# An antibody Fv against the cell division protein ZapA

The starting design was an antibody Fv lying across a strand region and a helical stretch of its target, ZapA from Pseudomonadota. All structures and changes in binding described here were predicted by a computer model, not measured.

Target sequence: MPLVNVMVNGRAYTIACDEGEEEHLKGLAAQVDLKAREVLSSVGQVGDARMMLMAALLMADEHQEMSGKIAAGSVSEGEKKSLHLRAEEAESTAADALESAAKRLEDIAARLAHA

Starting design: VH: DVQLQESGPSLVKPSQTLSLTCSVTGDSISNDQWSWIRKFPGNRLEYMGYVDDEENIYYNPSLKSRISITRDTSKNQYYLDLNSVTTEDTATYYCANHPLDYWGQGTLVTVSA VL: DIVLTQSPATLSVTPGNSVSLSCRASQSILDYLHWYQQKSHESPRLLIKYASTLESGIPSRFSGSGSGTDFTLSINSVETEDFGMYFCQQPWDLPFTFGGGTKLEIK

Structure prediction before any mutation:
């Protein structure tokens, strides 16, 4: 199983992936990284885990807002289809970010347990 | 502010090991990633590799069998070893943090018989 | 490895005039492109990160633009302190790579 390096806030993270998914994962990580840059510009120093959580929450909030507009029926059918596609992309991005953050938190906890 | 300083020999003979030390002040190397970069005559820059706070390492595949990057957190230093050098390894060597916003002043290492 | 091609290799300019430096990537790197300045006997200095974000303490006459494969560093009203080497660098994929540099010199 190939390994890919993705960059978030200047730090490389190594993630296992299916062969051929490397560029897709880099693209998803870049979306997470963009959100992380927004968090840092707004609040400053918060630590990596908290920064990742805040980025994930912003992405989840955006996804929830898009889904709410579709459910309310306040948009045309073309707008609904476009919003649904964007929401699915955001959900996938948020899910990947949360898995990465959870893995990082598990690694930190394991290191502290051995201190 | 973070400061980095390279030290080591300025002359190394072919087939020997080039060994450099980066001394860091103003931050702890137990946090973050720490890199080595070199600049050849003619202004070509090459990223050599890093070591990070979890002891993960990366080596440029062009150097994989010859390069070793290690650290000593008690001295706040990290190190470059480059084995089996040739005259093609003559360059100015820099240490830097990751993402390369603080660099040392560089040390010229000449490989010559 | 991702190849970064900088052009021109040398750029001669009279102080007060404006210039643009080009960096082209061999594949898309989105906005993952940093610009460095290196003057004689100095270490590289970060100017622009992520194609267009000006680093703190860098004069506003510097700006960056581009995404994907084509990137530009612009210097409005070049000052004598701006002469030296300029490198682009991609932090998109390992190994990180640098362009061959553009020498900015007085005309």
């Amino acid at each position: 199983m190939p390994l890919v390096n993705v960059m978030v806030n200047g730090r490389a993270y190594t993630i296992a992936c299916d062969e051929g998914e490397e560029e897709h994962l880099k693209g998803l990580a870049a979306q997470v990284d963009l959100k992380a840059r927004e968090v840092l510009s707004s609040v400053g120093q918060v630590g990596d885990a908290r920064m990742m959580l805040m980025a994930a929450l912003l992405m989840a909030d955006e996804h929830q807002e898009m889904s709410g507009k579709i459910a309310a029926g306040s948009v045309s059918e073309g707008e609904k289809k476009s919003l649904h596609l964007r929401a699915e992309e955001a959900e996938s991005t948020a899910a990947d970010a949360l898995e990465s953050a959870a893995k990082r938190l598990e690694d930190i906890a394991a290191r502290l347990a051995h201190a | 502010d973070v400061q980095l300083q390279e030290s080591g020999p300025s002359l190394v003979k072919p087939s020997q090991t080039l060994s450099l030390t980066c001394s860091v002040t103003g931050d702890s190397i137990s946090n973050d990633q720490w890199s080595w970069i070199r600049k050849f005559p003619g202004n070509r820059l090459e990223y050599m590799g890093y070591v990070d706070d979890e002891e993960n390492i990366y080596y440029n595949p062009s150097l994989k069998s010859r390069i070793s990057i290690t650290r000593d957190t008690s001295k706040n230093q990290y190190y470059l070893d480059l084995n089996s050098v040739t005259t093609e390894d003559t360059a100015t060597y820099y240490c830097a943090n990751h993402p390369l916003d603080y660099w040392g002043q560089g040390t010229l290492v000449t490989v010559s018989a | 490895d991702i190849v970064l091609t900088q052009s021109p290799a040398t750029l001669s300019v009279t102080p007060g005039n404006s210039v643009s430096l080009s960096c082209r990537a061999s594949q898309s790197i989105l906005d993952y492109l940093h610009w460095y300045q290196q003057k004689s006997h100095e270490s590289p200095r970060l100017l622009i990160k992520y194609a267009s974000t000006l680093e703190s303490g860098i004069p506003s006459r510097f700006s960056g633009s581009g995404s994907g494969t084509d990137f530009t560093l612009s210097i409005n009203s070049v000052e004598t302190e701006d002469f030296g080497m300029y490198f682009c660098q991609q932090p998109w994929d390992l190994p990180f790579t640098f362009g061959g540099g553009t020498k900015l010199e007085i005309k």

Numbering is sequential along each chain. Binder residues are marked VH or VL, and unmarked residues are ZapA's.

On the strands, VH Asp52 and VH Asp53 formed salt bridges with Arg11, while VL Leu94 and VL Phe96 lay against Asn5 and Met7. VH His98 rested on the loop residue Gly10, and VH Glu54 paired with Arg104.

On the helix, VL Asp31 paired with Arg37 and VL Asp93 with Lys26. VL Tyr32 covered Ala30 and hydrogen-bonded to Asp33, VL Tyr50 leaned on Arg37, and VL Trp92 lay over Lys26 and Ala30.

Each step altered the incumbent, the best design up to that point, and was compared with it.

## The helix face and the charged contacts

Step 1 changed VL Tyr32 to Met, and the design ranked far lower. Methionine has neither the ring that covered Ala30 nor the hydroxyl that could bond to Asp33. No reliable pose emerged, so blaming those losses is an inference.

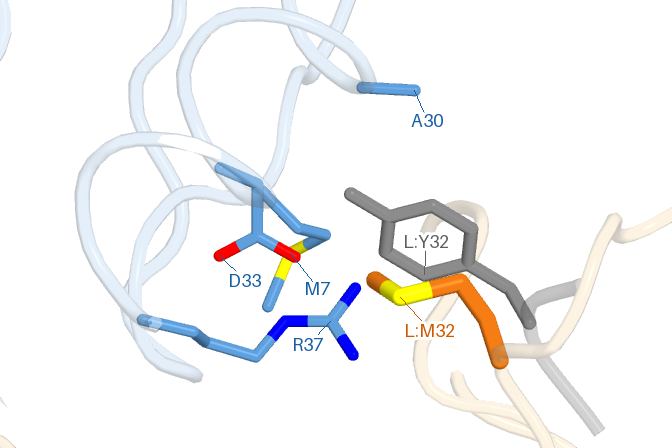
VL Tyr32 to Met near ZapA Met7, Ala30, Asp33 and Arg37, with the old side chain gray, the new one orange and target residues blue. Only one of the repeated predictions is pictured each time, with dashes for its possible hydrogen bonds; the discussion ignores those that don't recur across predictions.

Step 2 combined VH Asp52 to Asn, VL Asp93 to Arg and VL Leu94 to Lys. This too ranked far lower, without a dependable pose. The acids that had paired with Arg11 and Lys26 were gone, and two positive charges had arrived near Lys26 and Asn5. Repulsion was plausible, but no single replacement could be blamed.

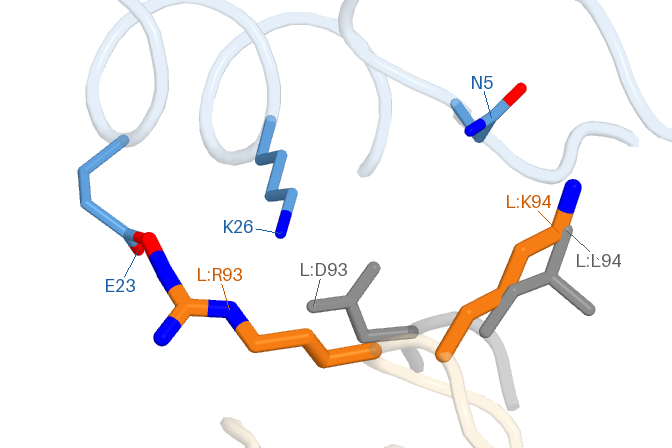
VL Asp93 to Arg and VL Leu94 to Lys, with ZapA Asn5, Glu23 and Lys26.

In step 3, VH Glu54 to Gln left the ranking essentially unchanged, and the incumbent stayed. The salt bridge to Arg104 vanished and the glutamine found no lasting partner, suggesting that the pair contributed little. Elsewhere, VH His98 picked up Asn9 and VL Tyr32 slipped off Ala30.

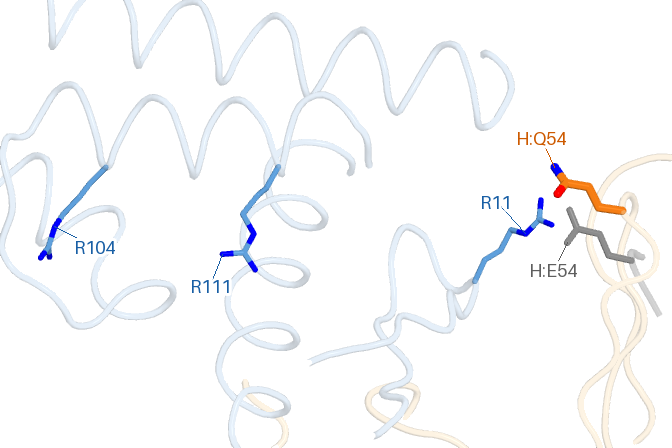
VH Glu54 to Gln, with ZapA Arg11, Arg104 and Arg111.

VH Asp53 to Asn, in step 4, also ranked about level and was not kept. A hydrogen bond to Arg11 replaced the salt bridge. A neutral polar group apparently sufficed, perhaps because VH Asp52 still supplied a negative charge.

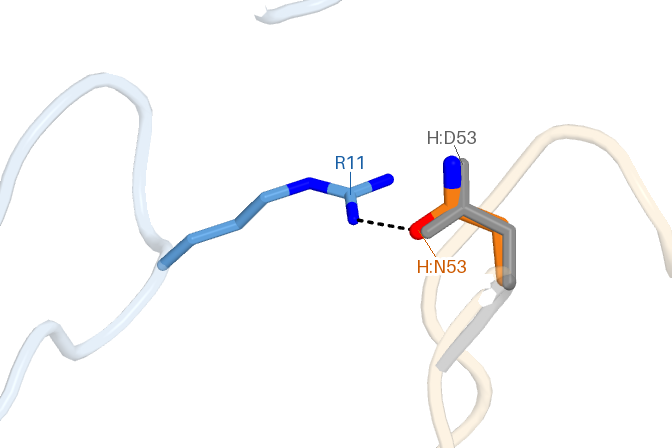
VH Asp53 to Asn beside ZapA Arg11, with the old binder laid onto the new pose.

## The strands and the neighboring helix

Step 5 took VH His98 to Ile, which ranked higher and became the incumbent. Where histidine had rested on Gly10, isoleucine met Met7, a natural partner for a branched hydrocarbon. VH Gln33 also settled against Arg11 and Ala12, and VL Trp92 gained a backbone hydrogen bond with Lys26, so the benefit may have included better seating overall.

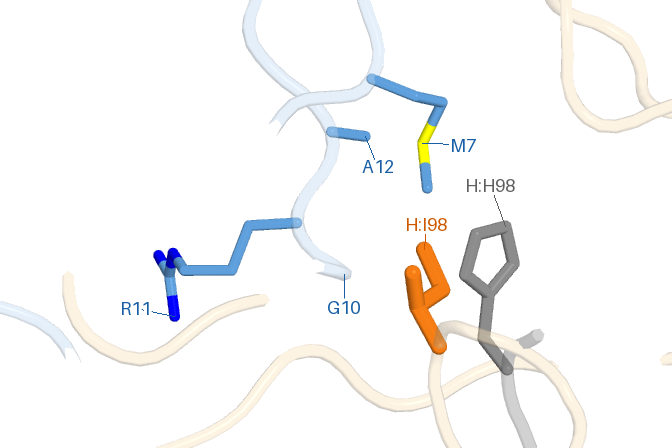
VH His98 to Ile, with ZapA Met7, Gly10, Arg11 and Ala12.

With VH Asn31 to Tyr, VH Gln33 to Phe and VL Tyr50 to Gln together, step 6 ranked far lower. VH Asn31 had made a backbone hydrogen bond with Arg11, which the tyrosine only grazed. The phenylalanine still touched Ala12 but gave up glutamine's bond to its backbone and its contact with Arg11. VL Gln50 stayed against Arg37.

The VH Asp52 salt bridge was also lost, as were the contacts of VH Tyr50 with Ala12 and VL Phe96 with Met7. The new rings may have crowded the strands, though the three effects could not be separated.

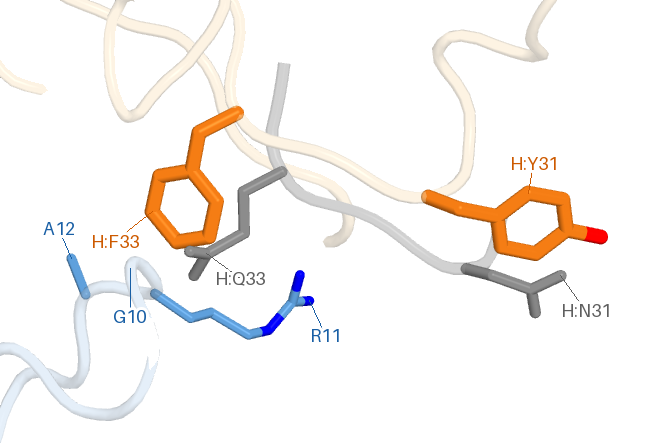
VH Gln33 to Phe and VH Asn31 to Tyr, with ZapA Gly10, Arg11 and Ala12.

Lengthening VL Asp31 to Glu in step 7 lowered the ranking. The salt bridge with Arg37 survived, but VH Ile98 left Met7. Accommodating the extra methylene may have shifted the Fv.

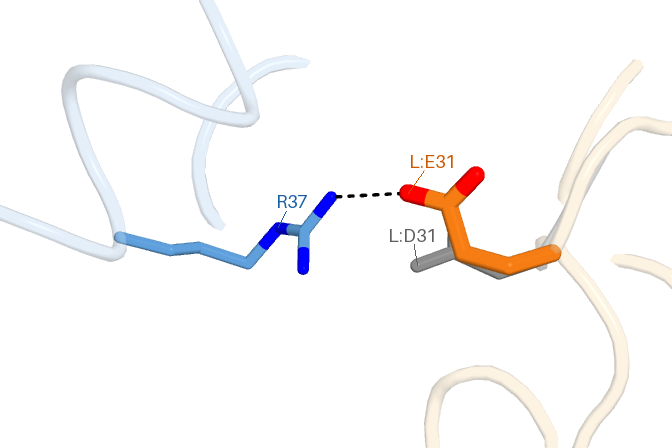
VL Asp31 to Glu beside ZapA Arg37.

Step 8 made one replacement, VH Gln33 to Tyr, and ranked far below the incumbent. Tyrosine kept the contact with Arg11 and the bond to the Ala12 backbone, but no longer packed against Ala12. VH Asp52 lost Arg11, VH Ile98 lost Met7 and VH Pro99 lost Gly10. The ring was probably too bulky for its neighbors to stay in place.

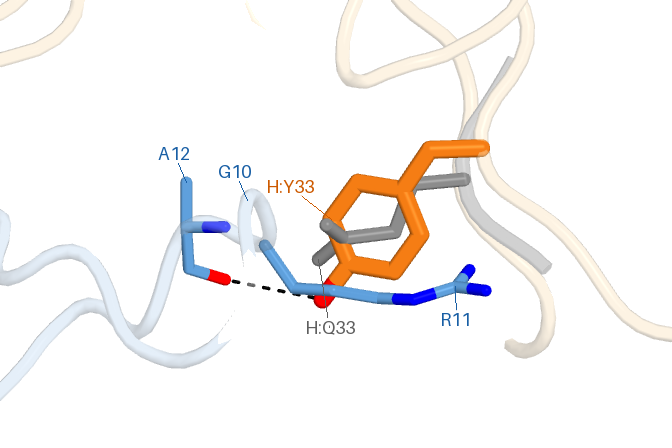
VH Gln33 to Tyr, with ZapA Gly10, Arg11 and Ala12.

## The aromatic and acidic residues facing the helix

For step 9, VL Tyr32 to His, the ranking fell sharply. The smaller ring still hydrogen-bonded to Asp33 but did not cover Ala30. The VH Asp52 salt bridge, the VH Ile98 contact with Met7 and the VL Trp92 backbone bond all disappeared. A bond to Asp33 alone seemed insufficient to hold the arrangement.

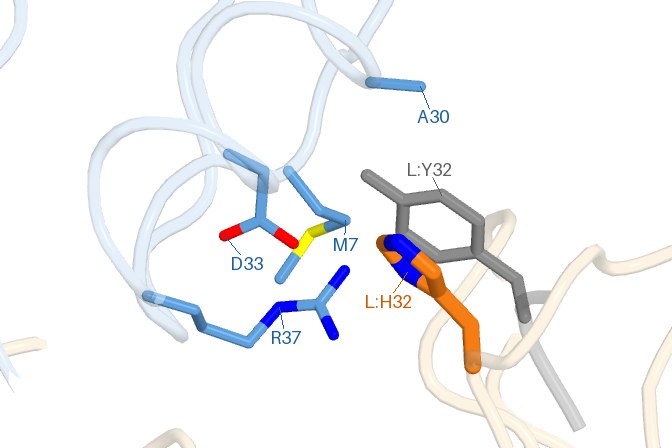
VL Tyr32 to His, with ZapA Met7, Ala30, Asp33 and Arg37.

Step 10 brought VL Asp31 to Trp, VL Tyr50 to Asp and VL Asp93 to His, and ranked far lower. Tryptophan abandoned Arg37 for Ala30, while the new aspartate formed a salt bridge with Arg37 where tyrosine had leaned on it. Histidine traded the Lys26 salt bridge for packing there and hydrogen bonds to Glu23 and Lys26. Across the interface, VH Asp52 and VH Ile98 again lost Arg11 and Met7, so the new helix contacts may have come at the strands' expense.

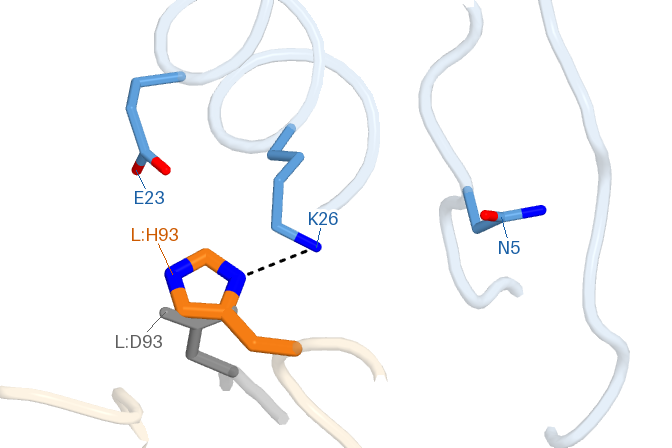
VL Asp93 to His, with ZapA Asn5, Glu23 and Lys26.

In step 11, VL Tyr32 to Phe ranked far lower, although it removed only a hydroxyl. The ring lay on Ala30 and Asp33 but could make no hydrogen bond. VH Ile98 came off Met7, and VL Trp92 lost its backbone bond. Together with the methionine and histidine results, this suggested that the position needed both the full ring and its polar tip.

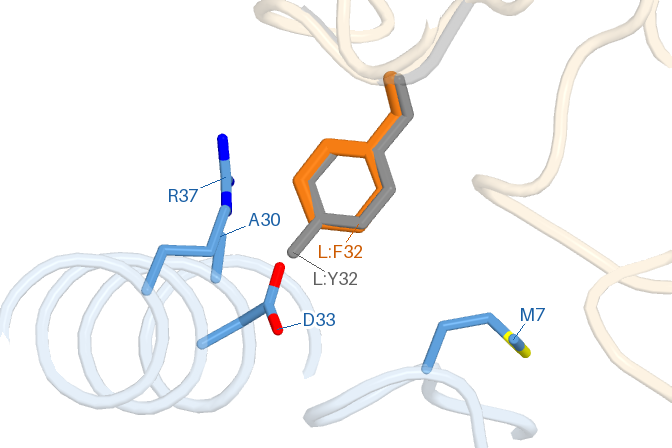
VL Tyr32 to Phe, with ZapA Met7, Ala30, Asp33 and Arg37.

Step 12 joined VH Asn31 to Gln and VH Gln33 to Trp with VL Tyr32 to Phe. It ranked far lower and gave no trustworthy pose. The original residues had bonded to Arg11, Ala12 and Asp33, respectively. Since the phenylalanine alone had caused a large drop, little could be learned about the VH replacements.

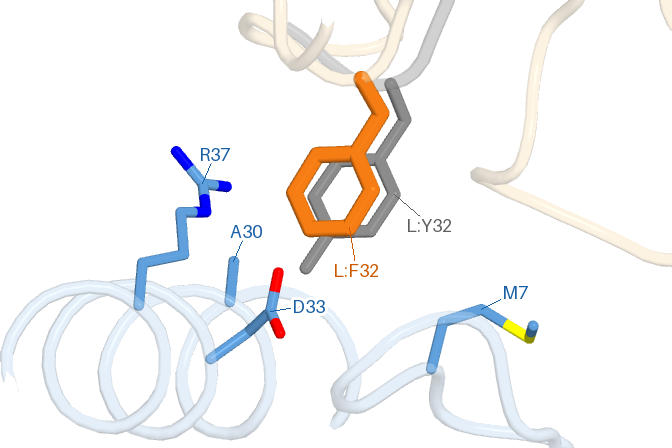
VL Tyr32 to Phe in the triple variant, with ZapA Met7, Ala30, Asp33 and Arg37.

## The CDR3 loops around Asn5 and Met7

VL Leu94 to Met ranked higher in step 13 and was carried forward. Both side chains lay against Asn5, so the contacts did not explain the gain. The flexible methionine may simply have fitted that surface more closely.

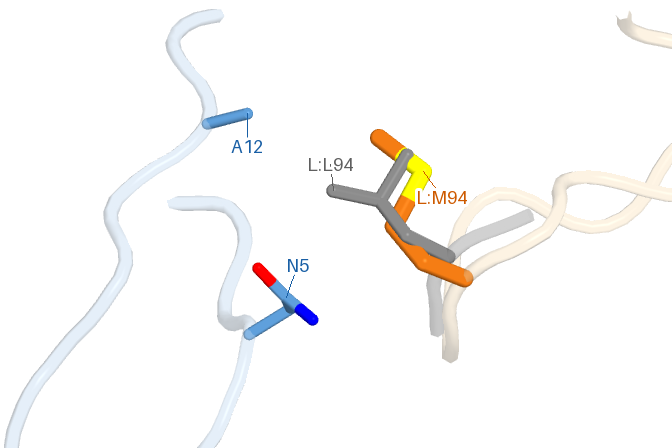
VL Leu94 to Met, with ZapA Asn5 and Ala12.

Step 14, VL Phe96 to Gly, sent the ranking down. The ring had rested on Met7, whereas glycine made no persistent contact. This likely left a gap beside the hydrophobic methionine and may have loosened the loop.

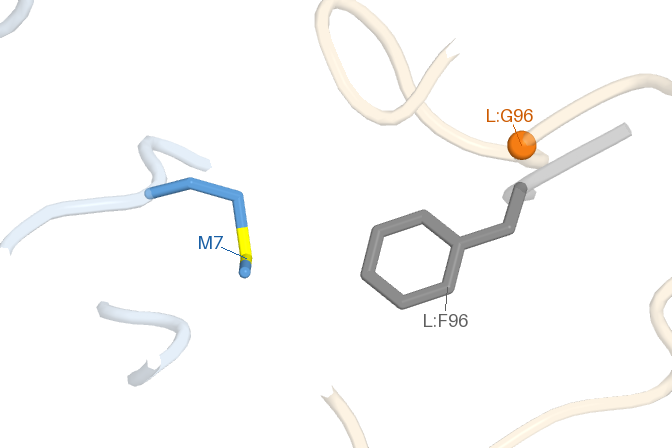
VL Phe96 to Gly beside ZapA Met7.

Step 15 combined VH Pro99 to Thr, VL Pro91 to Ser and VL Asp93 to Asn. It ranked higher, and all three entered the incumbent. Threonine stayed on Gly10, serine brushed Met7 as lightly as proline had, and asparagine held Lys26 by a hydrogen bond in place of the salt bridge. VH Ile98 now also reached Ala12, and VL Tyr32 gained a hydrogen bond to Arg37. Removing two prolines may have let the loops settle, but no replacement was tested alone.

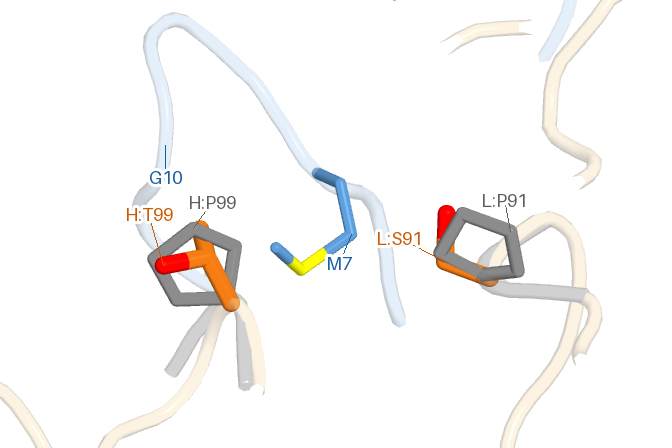
VH Pro99 to Thr and VL Pro91 to Ser near ZapA Met7 and Gly10, with the old binder laid onto the new pose.

In step 16, VL Met94 to Ile ranked about even, so methionine was retained. Isoleucine also lay against Asn5, and VH Tyr50 added a hydrogen bond to that residue without evident benefit. The site appeared to accept either hydrophobic shape.

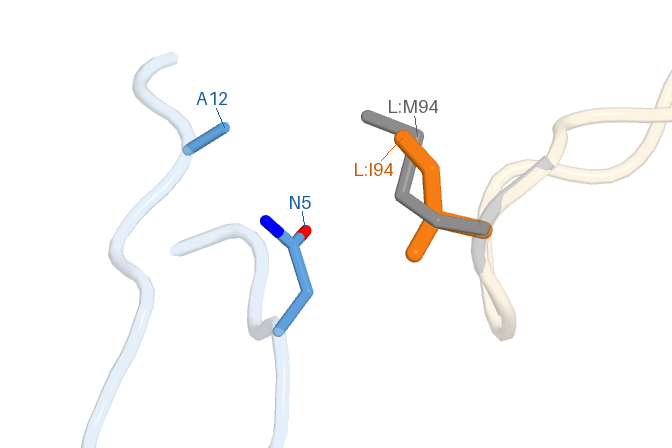
VL Met94 to Ile, with ZapA Asn5 and Ala12.

## The resulting interface

The best design overall came from step 15. It carried VH His98 to Ile, VH Pro99 to Thr, VL Pro91 to Ser, VL Asp93 to Asn and VL Leu94 to Met. It ranked far higher than the start, and its interface was predicted with confidence.

Final design: VH: DVQLQESGPSLVKPSQTLSLTCSVTGDSISNDQWSWIRKFPGNRLEYMGYVDDEENIYYNPSLKSRISITRDTSKNQYYLDLNSVTTEDTATYYCANITLDYWGQGTLVTVSA VL: DIVLTQSPATLSVTPGNSVSLSCRASQSILDYLHWYQQKSHESPRLLIKYASTLESGIPSRFSGSGSGTDFTLSINSVETEDFGMYFCQQSWNMPFTFGGGTKLEIK

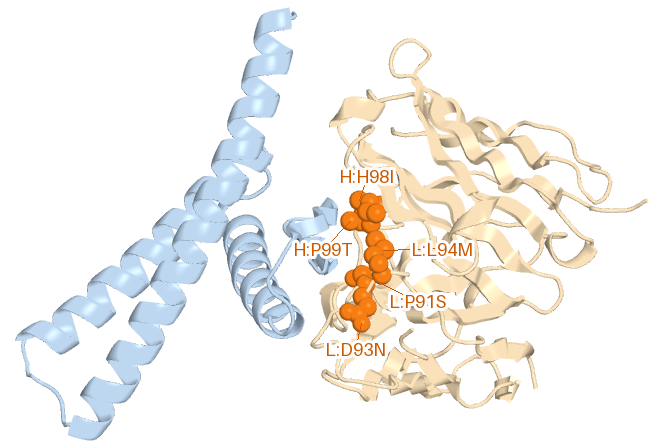
The whole final complex, with ZapA pale blue, the Fv pale orange and the side chains that differ from the start as orange spheres.

## What ZapA wants from a binder

On the strands, the predictions favored hydrophobic cover for Met7 from VH Ile98 and VL Phe96, methionine or isoleucine at VL 94 against Asn5, and a slim, polar VH Gln33 bonding to the Ala12 backbone. The salt bridge from VH Asp52 to Arg11 was missing from several much lower-ranked variants, though that residue was never replaced alone. The charges at VH 53 and VH 54 were each dispensable.

On the helix, the predictions favored tyrosine at VL 32, whose ring and hydroxyl engaged Ala30, Asp33 and Arg37, and the shorter acid, aspartate, at VL 31. VL Tyr50 and VL Trp92 supplied further aromatic packing, and a neutral asparagine at VL 93 served Lys26 in the best design.

The predictions argued against a ring at VH 33, stripping the side chain from VL 96, and even conservative replacements of VL Tyr32. Keeping a local contact was often not enough, as the favored designs engaged the helix while holding on to Met7 and Arg11.